Side chains at the interface of a FliS minibinder

The target is FliS, a flagellar secretion chaperone from Paenibacillaceae. The binding site is mostly helical, with hydrophobic patches bordered by polar and charged side chains.

The target sequence is: MQNALQGYQVYQRGKYETASPHRLISMLYEGAIRFAARGAEAIGRQDHAEAHQSLVRAQAIVAELIGCLNEEQGGDLARRLRLLYLYMHDRLVEANLRKQREPADEVVRLLADIKQAWDEIGKGSPLERATS

The starting binder, a 70-residue miniprotein with three helices, is: MSKFNTPSGVSEEEREAAYRLVMGAVEDPELGEAFLASVEESYKDPEELEKLRKRVARLLDGGNFDEDDQ

Predicted complex (target, then binder):
Amino acid sequence: MQNALQGYQVYQRGKYETASPHRLISMLYEGAIRFAARGAEAIGRQDHAEAHQSLVRAQAIVAELIGCLNEEQGGDLARRLRLLYLYMHDRLVEANLRKQREPADEVVRLLADIKQAWDEIGKGSPLERATS
Amino acid sequence: MSKFNTPSGVSEEEREAAYRLVMGAVEDPELGEAFLASVEESYKDPEELEKLRKRVARLLDGGNFDEDDQ
Repeated sequence: MQNALQGYQVYQRGKYETASPHRLISMLYEGAIRFAARGAEAIGRQDHAEAHQSLVRAQAIVAELIGCLNEEQGGDLARRLRLLYLYMHDRLVEANLRKQREPADEVVRLLADIKQAWDEIGKGSPLERATS
Repeated sequence: MSKFNTPSGVSEEEREAAYRLVMGAVEDPELGEAFLASVEESYKDPEELEKLRKRVARLLDGGNFDEDDQ
């Protein structure tokens, strides 16, 4: 336990210490997807304790994504994205409250699409590749 | 109006329009780059970036291994 925890912490530190804001947000999307999917699966198994723990983690990550928005400089896109994140947060709460997986499954799909779009922006090459 | 925005208060049409705008950033390199730049502007300050890194680490890994033991 001690050695495994120490090795895990060292690995996670290096992963975050060099990450750009773009990379960190990509990691948040990945984590939110993972926990929302775990919550949905746990609901399907009727494991309500795991569902609660997983969905609350997904909610916290979505709240962090909202906090990462720069509405002053991100314009209408940032405001629209905030609306989507608020919608997702509400769907995760509903999934957990009613122990219904479908709202969480919807959030997983939305986050996957947004993450893919986000990762494409960060490649920087779409401008060079497609200029028209 | 004292109404809570139960399940977000966003209509289906507004949600779809917001979704299309967000996805369209990939197809419009100038929009996508401007949006990315706006996020990076928030974290130009190294202190703010370090705070973000710590929050992300806690959200993703700050206890996950303990739960993994269950």

Every structure and outcome here comes from computation, and none from measurement. Each mutant is built on and compared with the template, meaning the best design so far, and changes always refer to the binder.

Does the R15E+A18S mutant hold on to the target more tightly? Seemingly not; its predicted grip stays similar. In the first helix, Glu15 keeps arginine's contact with the target's Tyr87 and adds Leu84, but lies near the like-charged Glu106. Ser18 rests on the target's Arg80 and Leu84, as alanine does.

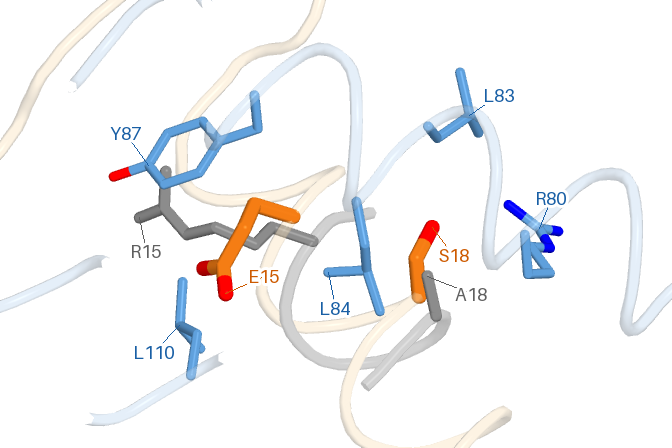
R15E+A18S near the target's Arg80, Leu84 and Tyr87, with old side chains gray, new ones orange and target residues blue. Here and below, any dashes link polar atoms that lie close in one sampled model; the discussion ignores those that don't recur across predictions.

What does A25L+G63D do to affinity? Nothing discernible is predicted. Leu25 turns a glancing contact with the target's Leu77 into real packing, but the binder's Val22 loses that same leucine, perhaps cancelling the gain. In the loop after the third helix, Gly63 only brushes the target's Arg57, and Asp63 finds no lasting partner.

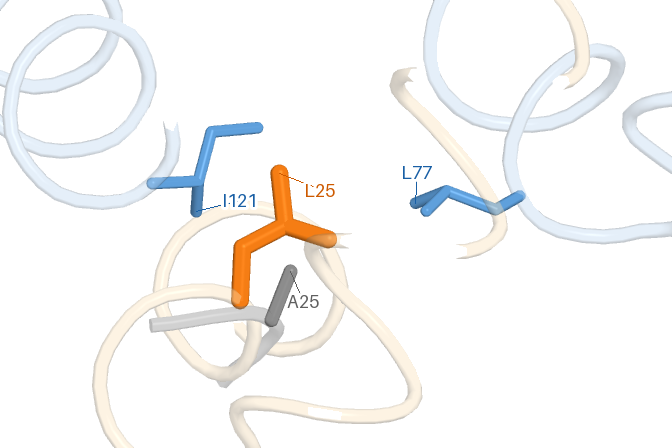
A25L with the target's Leu77 and Ile121.

Would E67D disrupt binding? No, modelled binding looks undisturbed. Glu67, in the binder's tail, forms a salt bridge with the target's Arg57 that the shorter aspartate gives up, so this bridge probably contributes little.

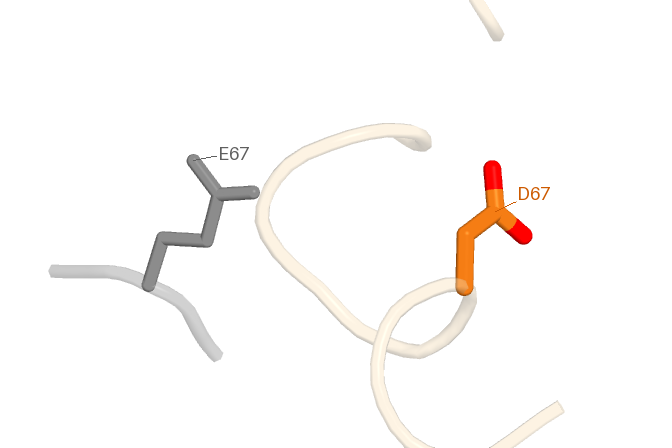
E67D, with the old binder laid onto the new pose and no target residue close enough to draw.

Does S11T+R15A grip the target more tightly? Seemingly yes, by the prediction, and it becomes the template. Loop residue Ser11 has no stable contact, whereas Thr11 grazes the target's Tyr87. Ala15 lies against that ring just as arginine does. A small, helix-favoring residue may supply this contact without the cost of ordering a long side chain, though either change could be responsible.

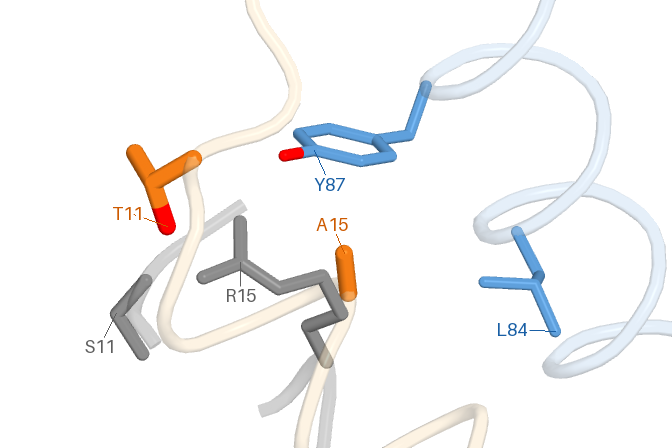
S11T+R15A with the target's Leu84 and Tyr87.

How does A15G+A25N affect affinity? Predicted affinity decreases. Without alanine's methyl group, Gly15 only skims the target's Tyr87 and Leu84, while Asn25 keeps the contact with Leu77 but sets a polar amide against a hydrocarbon. Both residues also favor helices less than alanine does, so either could explain the loss.

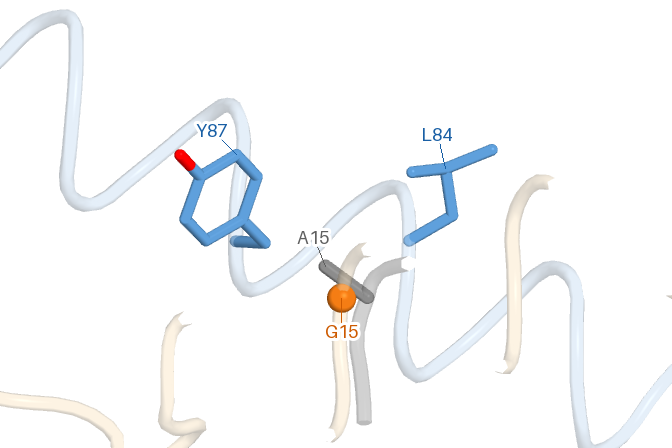
A15G with the target's Leu84 and Tyr87.

Would F4S disrupt binding? No, it looks undisturbed in the model. Phe4, in the opening loop, leans on the target's Ala63, and serine lets go. That hydrophobic contact appears dispensable.

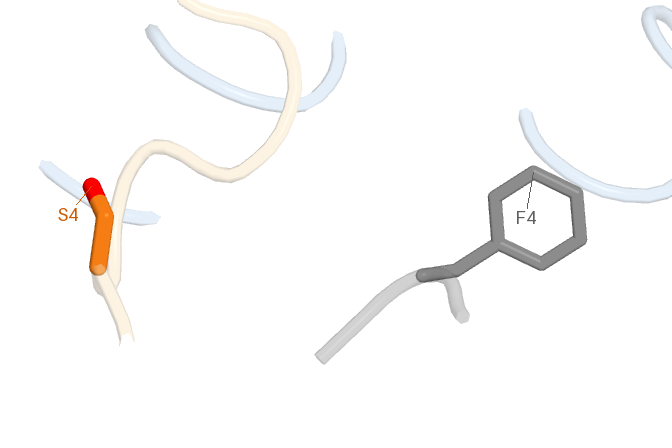
F4S, with the old binder laid onto the new pose and no target residue near enough to show.

Does the R53K mutant hold on more tightly? Seemingly not; its computed grip is similar. From the third helix, Arg53 hydrogen-bonds to the target's backbone at Tyr16, Glu17 and Ala19, and lies along Tyr16, Glu17 and Leu24. Lysine preserves the packing but only the bond to Glu17, suggesting that the full network is unnecessary.

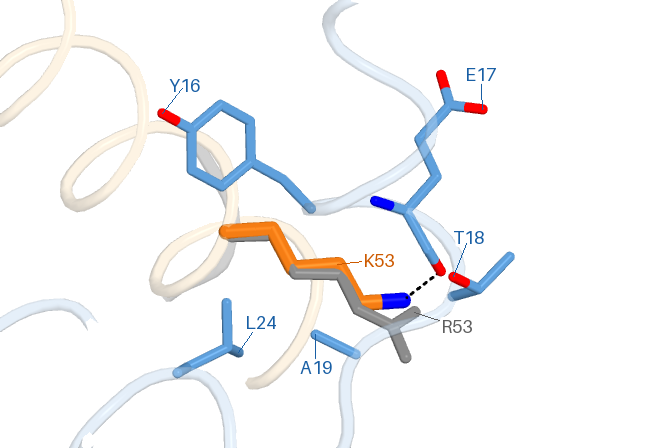
R53K with the target's Tyr16, Glu17, Ala19 and Leu24.

What is the effect of S38Y on affinity? It is predicted to fall. Ser38, in the second helix, sits against the target's Asn70 and Gln73, hydrogen-bonding to Asn70 through its own backbone. Tyrosine bonds to the backbone of Asn70 and also reaches Gly74, but the binder's Ser42 loses its bond to Asn70, and its Phe35 leaves the target's Leu69. The bulky ring may unsettle its neighbors.

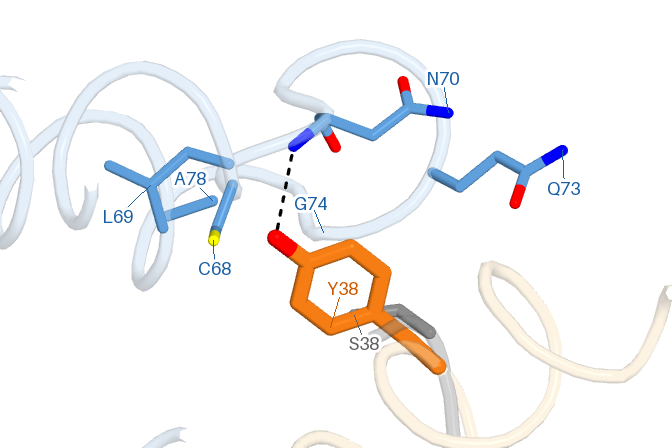
S38Y with the target's Leu69, Asn70, Gln73 and Gly74.

Would R53Y disrupt binding? No, predicted binding is much the same. Tyrosine covers the target's Tyr16, Glu17 and Leu24 as arginine does, and a hydrogen bond to Glu17 replaces the backbone network. Positive charge thus seems optional here.

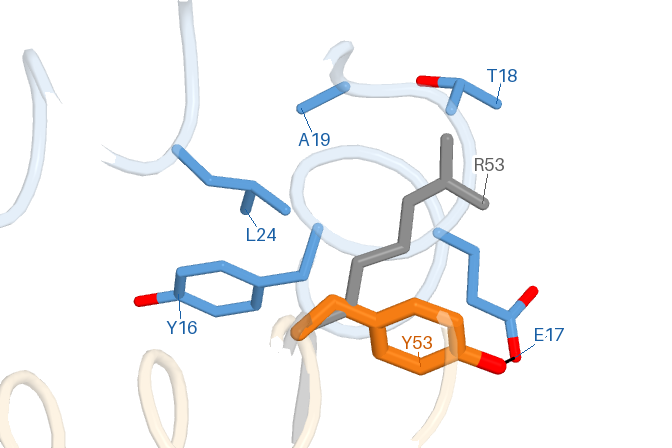
R53Y with the target's Tyr16, Glu17 and Leu24.

Does A57W tighten the hold? Seemingly not; the modelled grip stays similar. Ala57, in the third helix, already touches the target's Tyr16, and tryptophan extends to Gln9 as well. There is room for the ring, but its added contact with a polar residue apparently earns little.

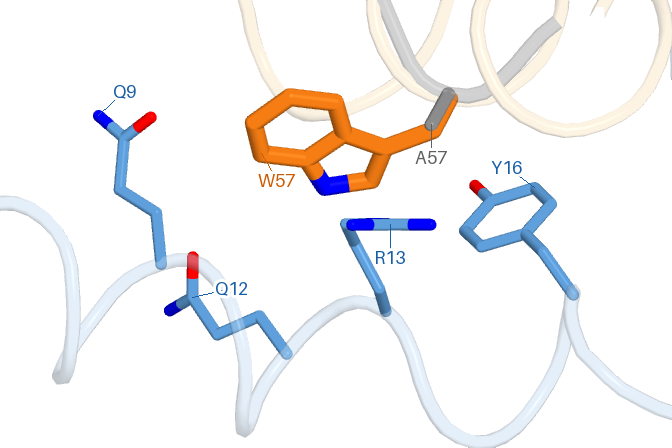
A57W with the target's Gln9 and Tyr16.

How does affinity respond to R53W? No discernible effect is predicted. Tryptophan forfeits arginine's hydrogen bonds, yet still covers the target's Tyr16, Glu17 and Leu24 and adds Arg13. Every residue tried here shares that packing, which may matter more than the bonds.

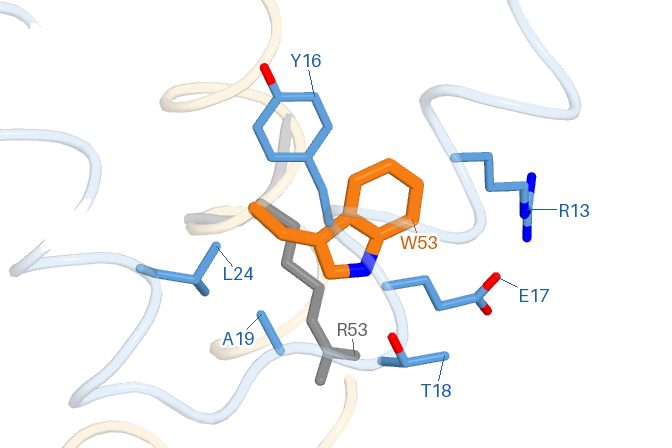
R53W with the target's Arg13, Tyr16, Glu17 and Leu24.

Would A15R+N64D disrupt binding? Yes, binding is predicted to weaken. The restored Arg15 touches the target's Leu84 as well as Tyr87, and neither asparagine nor aspartate at loop position 64 engages the target consistently. The contacts do not explain the decline. It fits a preference for Ala15, although the added charge of Asp64 could also matter.

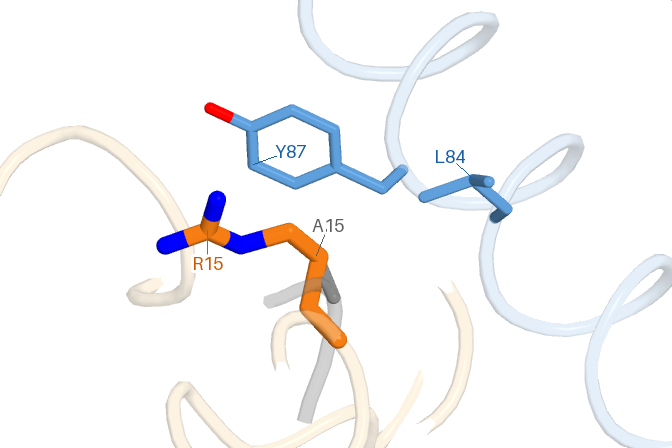
A15R with the target's Leu84 and Tyr87.

Does the E50A mutant cling more tightly? Seemingly not; its expected grip is unchanged. Glu50, in the third helix, sits near the target's like-charged Glu17, and alanine removes that pairing without making a new contact. Any repulsion is probably weak.

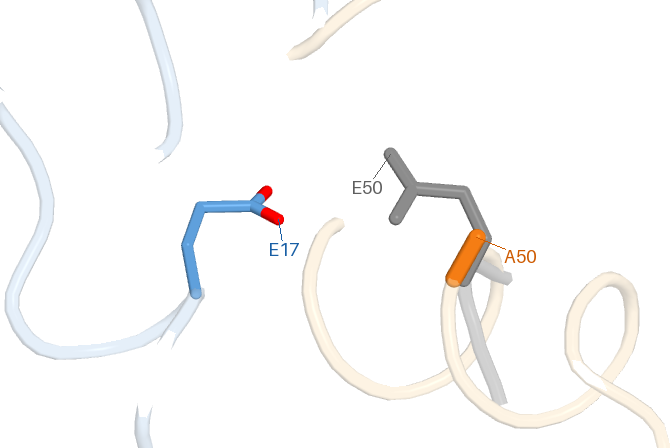
E50A with the target's Glu17.

What does P7K+D68Y do to affinity? Computed affinity stays about level. Pro7, in the opening loop, grazes the target's Asp90, and lysine forms no lasting contact despite its opposite charge. In the tail, Tyr68 trades aspartate's salt bridge with the target's Arg57 for a faint touch on Arg13. The binder's ends again appear tolerant.

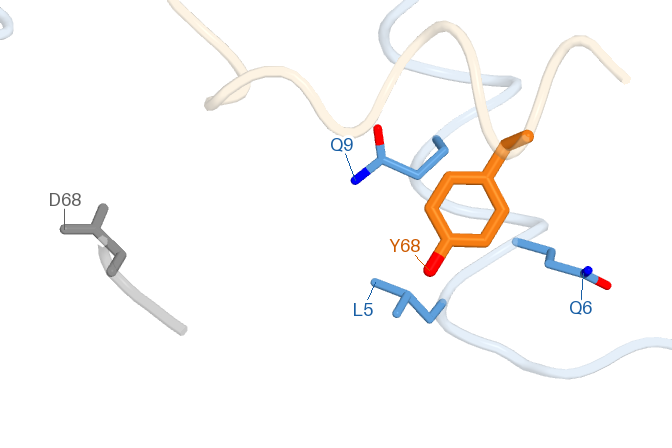
D68Y, with the old binder laid onto the new pose, near the target's Leu5, Gln6 and Gln9.

Would E41R disrupt binding? No, it is predicted to be undisturbed. Glu41, in the second helix, only brushes the target's Asn70 and Gln73, whereas arginine settles against Gln73. These neutral amides can plausibly accept either charge.

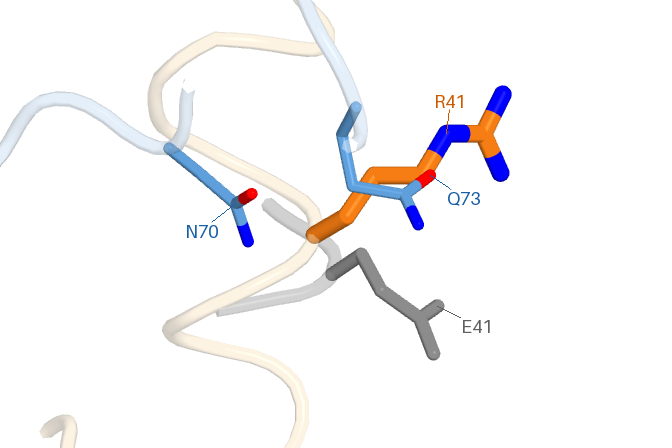
E41R with the target's Asn70 and Gln73.

Does F4H+A18E hold on more tightly? Seemingly not; the predicted grip stays similar. His4 drops phenylalanine's contact with the target's Ala63. Glu18 keeps alanine's contact with the target's Arg80, adds a salt bridge to it and reaches Leu83. Such a bridge may do little more than repay the cost of shedding water.

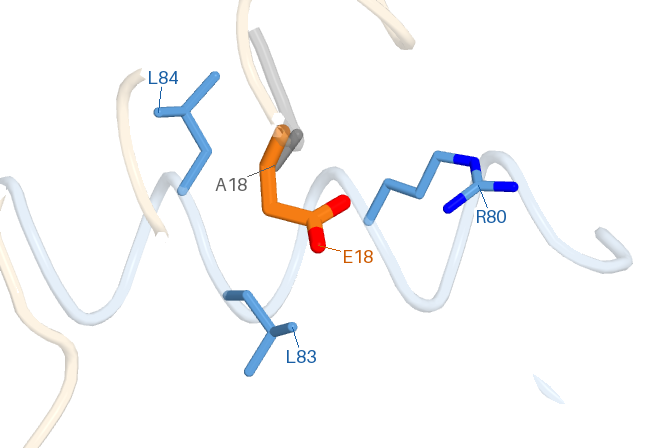
A18E with the target's Arg80, Leu83 and Leu84.

How does F35W affect affinity? Predicted affinity increases, and this mutant becomes the template. Phe35, in the second helix, nestles among the target's Leu69, Leu77, Ala78, Leu81 and Trp118. Tryptophan leaves Leu69 and Ala78, keeps the others, and reaches Ile114, Ala117 and Ile121. The larger ring probably fills this hydrophobic groove more completely, and since the change comes alone, it earns the credit.

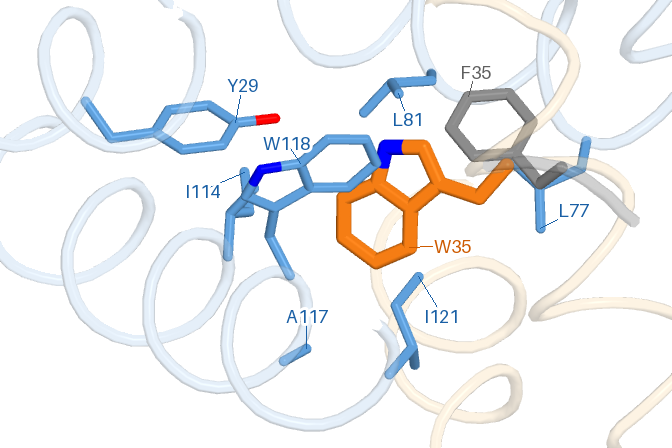
F35W among the target's Leu77, Leu81, Ile114, Ala117, Trp118 and Ile121.

Would E12D disrupt binding? No, modelled binding looks undisturbed. In the first helix, glutamate and aspartate alike only skim the target's Tyr87, so shortening the side chain has little to disturb.

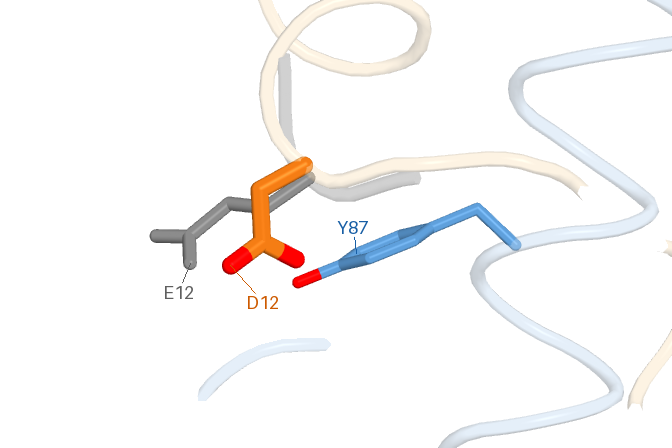
E12D with the target's Tyr87.

The best design overall carries S11T+R15A+F35W. It is predicted to bind far better than the starting binder, with a confidently modelled interface.

Its sequence is: MSKFNTPSGVTEEEAEAAYRLVMGAVEDPELGEAWLASVEESYKDPEELEKLRKRVARLLDGGNFDEDDQ

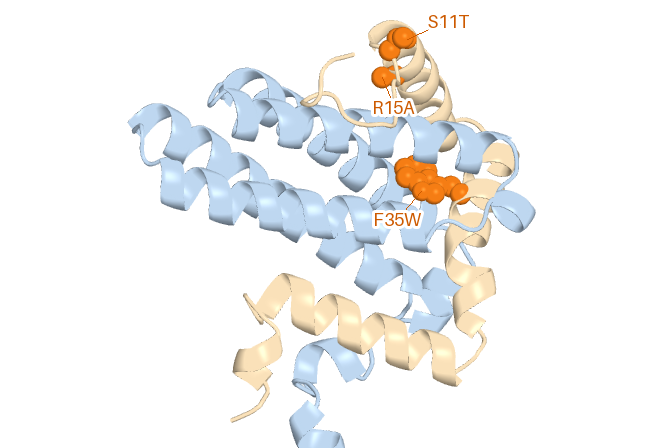
The final complex, with the target pale blue, the binder pale orange and side chains that differ from the start as orange spheres.

What does this target want from a binder? The predictions most clearly favor a large aromatic at position 35, with tryptophan spanning the target's groove from Leu77 and Leu81 to Trp118 and Ile121. They also favor Ala15 against the target's Tyr87, together with Thr11, though neither is tested alone. Position 53 accepts long or aromatic side chains that cover the target's Tyr16, Glu17 and Leu24.

Positions never varied also carry the modelled interface. The binder's Val22, Met23, Leu36, Val39, Leu52, Val56, Leu59 and Leu60 supply hydrophobic packing. Its Tyr19, Ser42, Arg55 and Asp61 make polar contacts with the target's Asp113, Asn70, Glu64 and Tyr16, respectively.

The predictions favor keeping serine at position 38 over a bulky tyrosine, and avoiding the pairs Gly15 with Asn25 and Arg15 with Asp64. They give little reward for adjusting peripheral charges or the binder's ends, and point instead to a well-filled hydrophobic groove.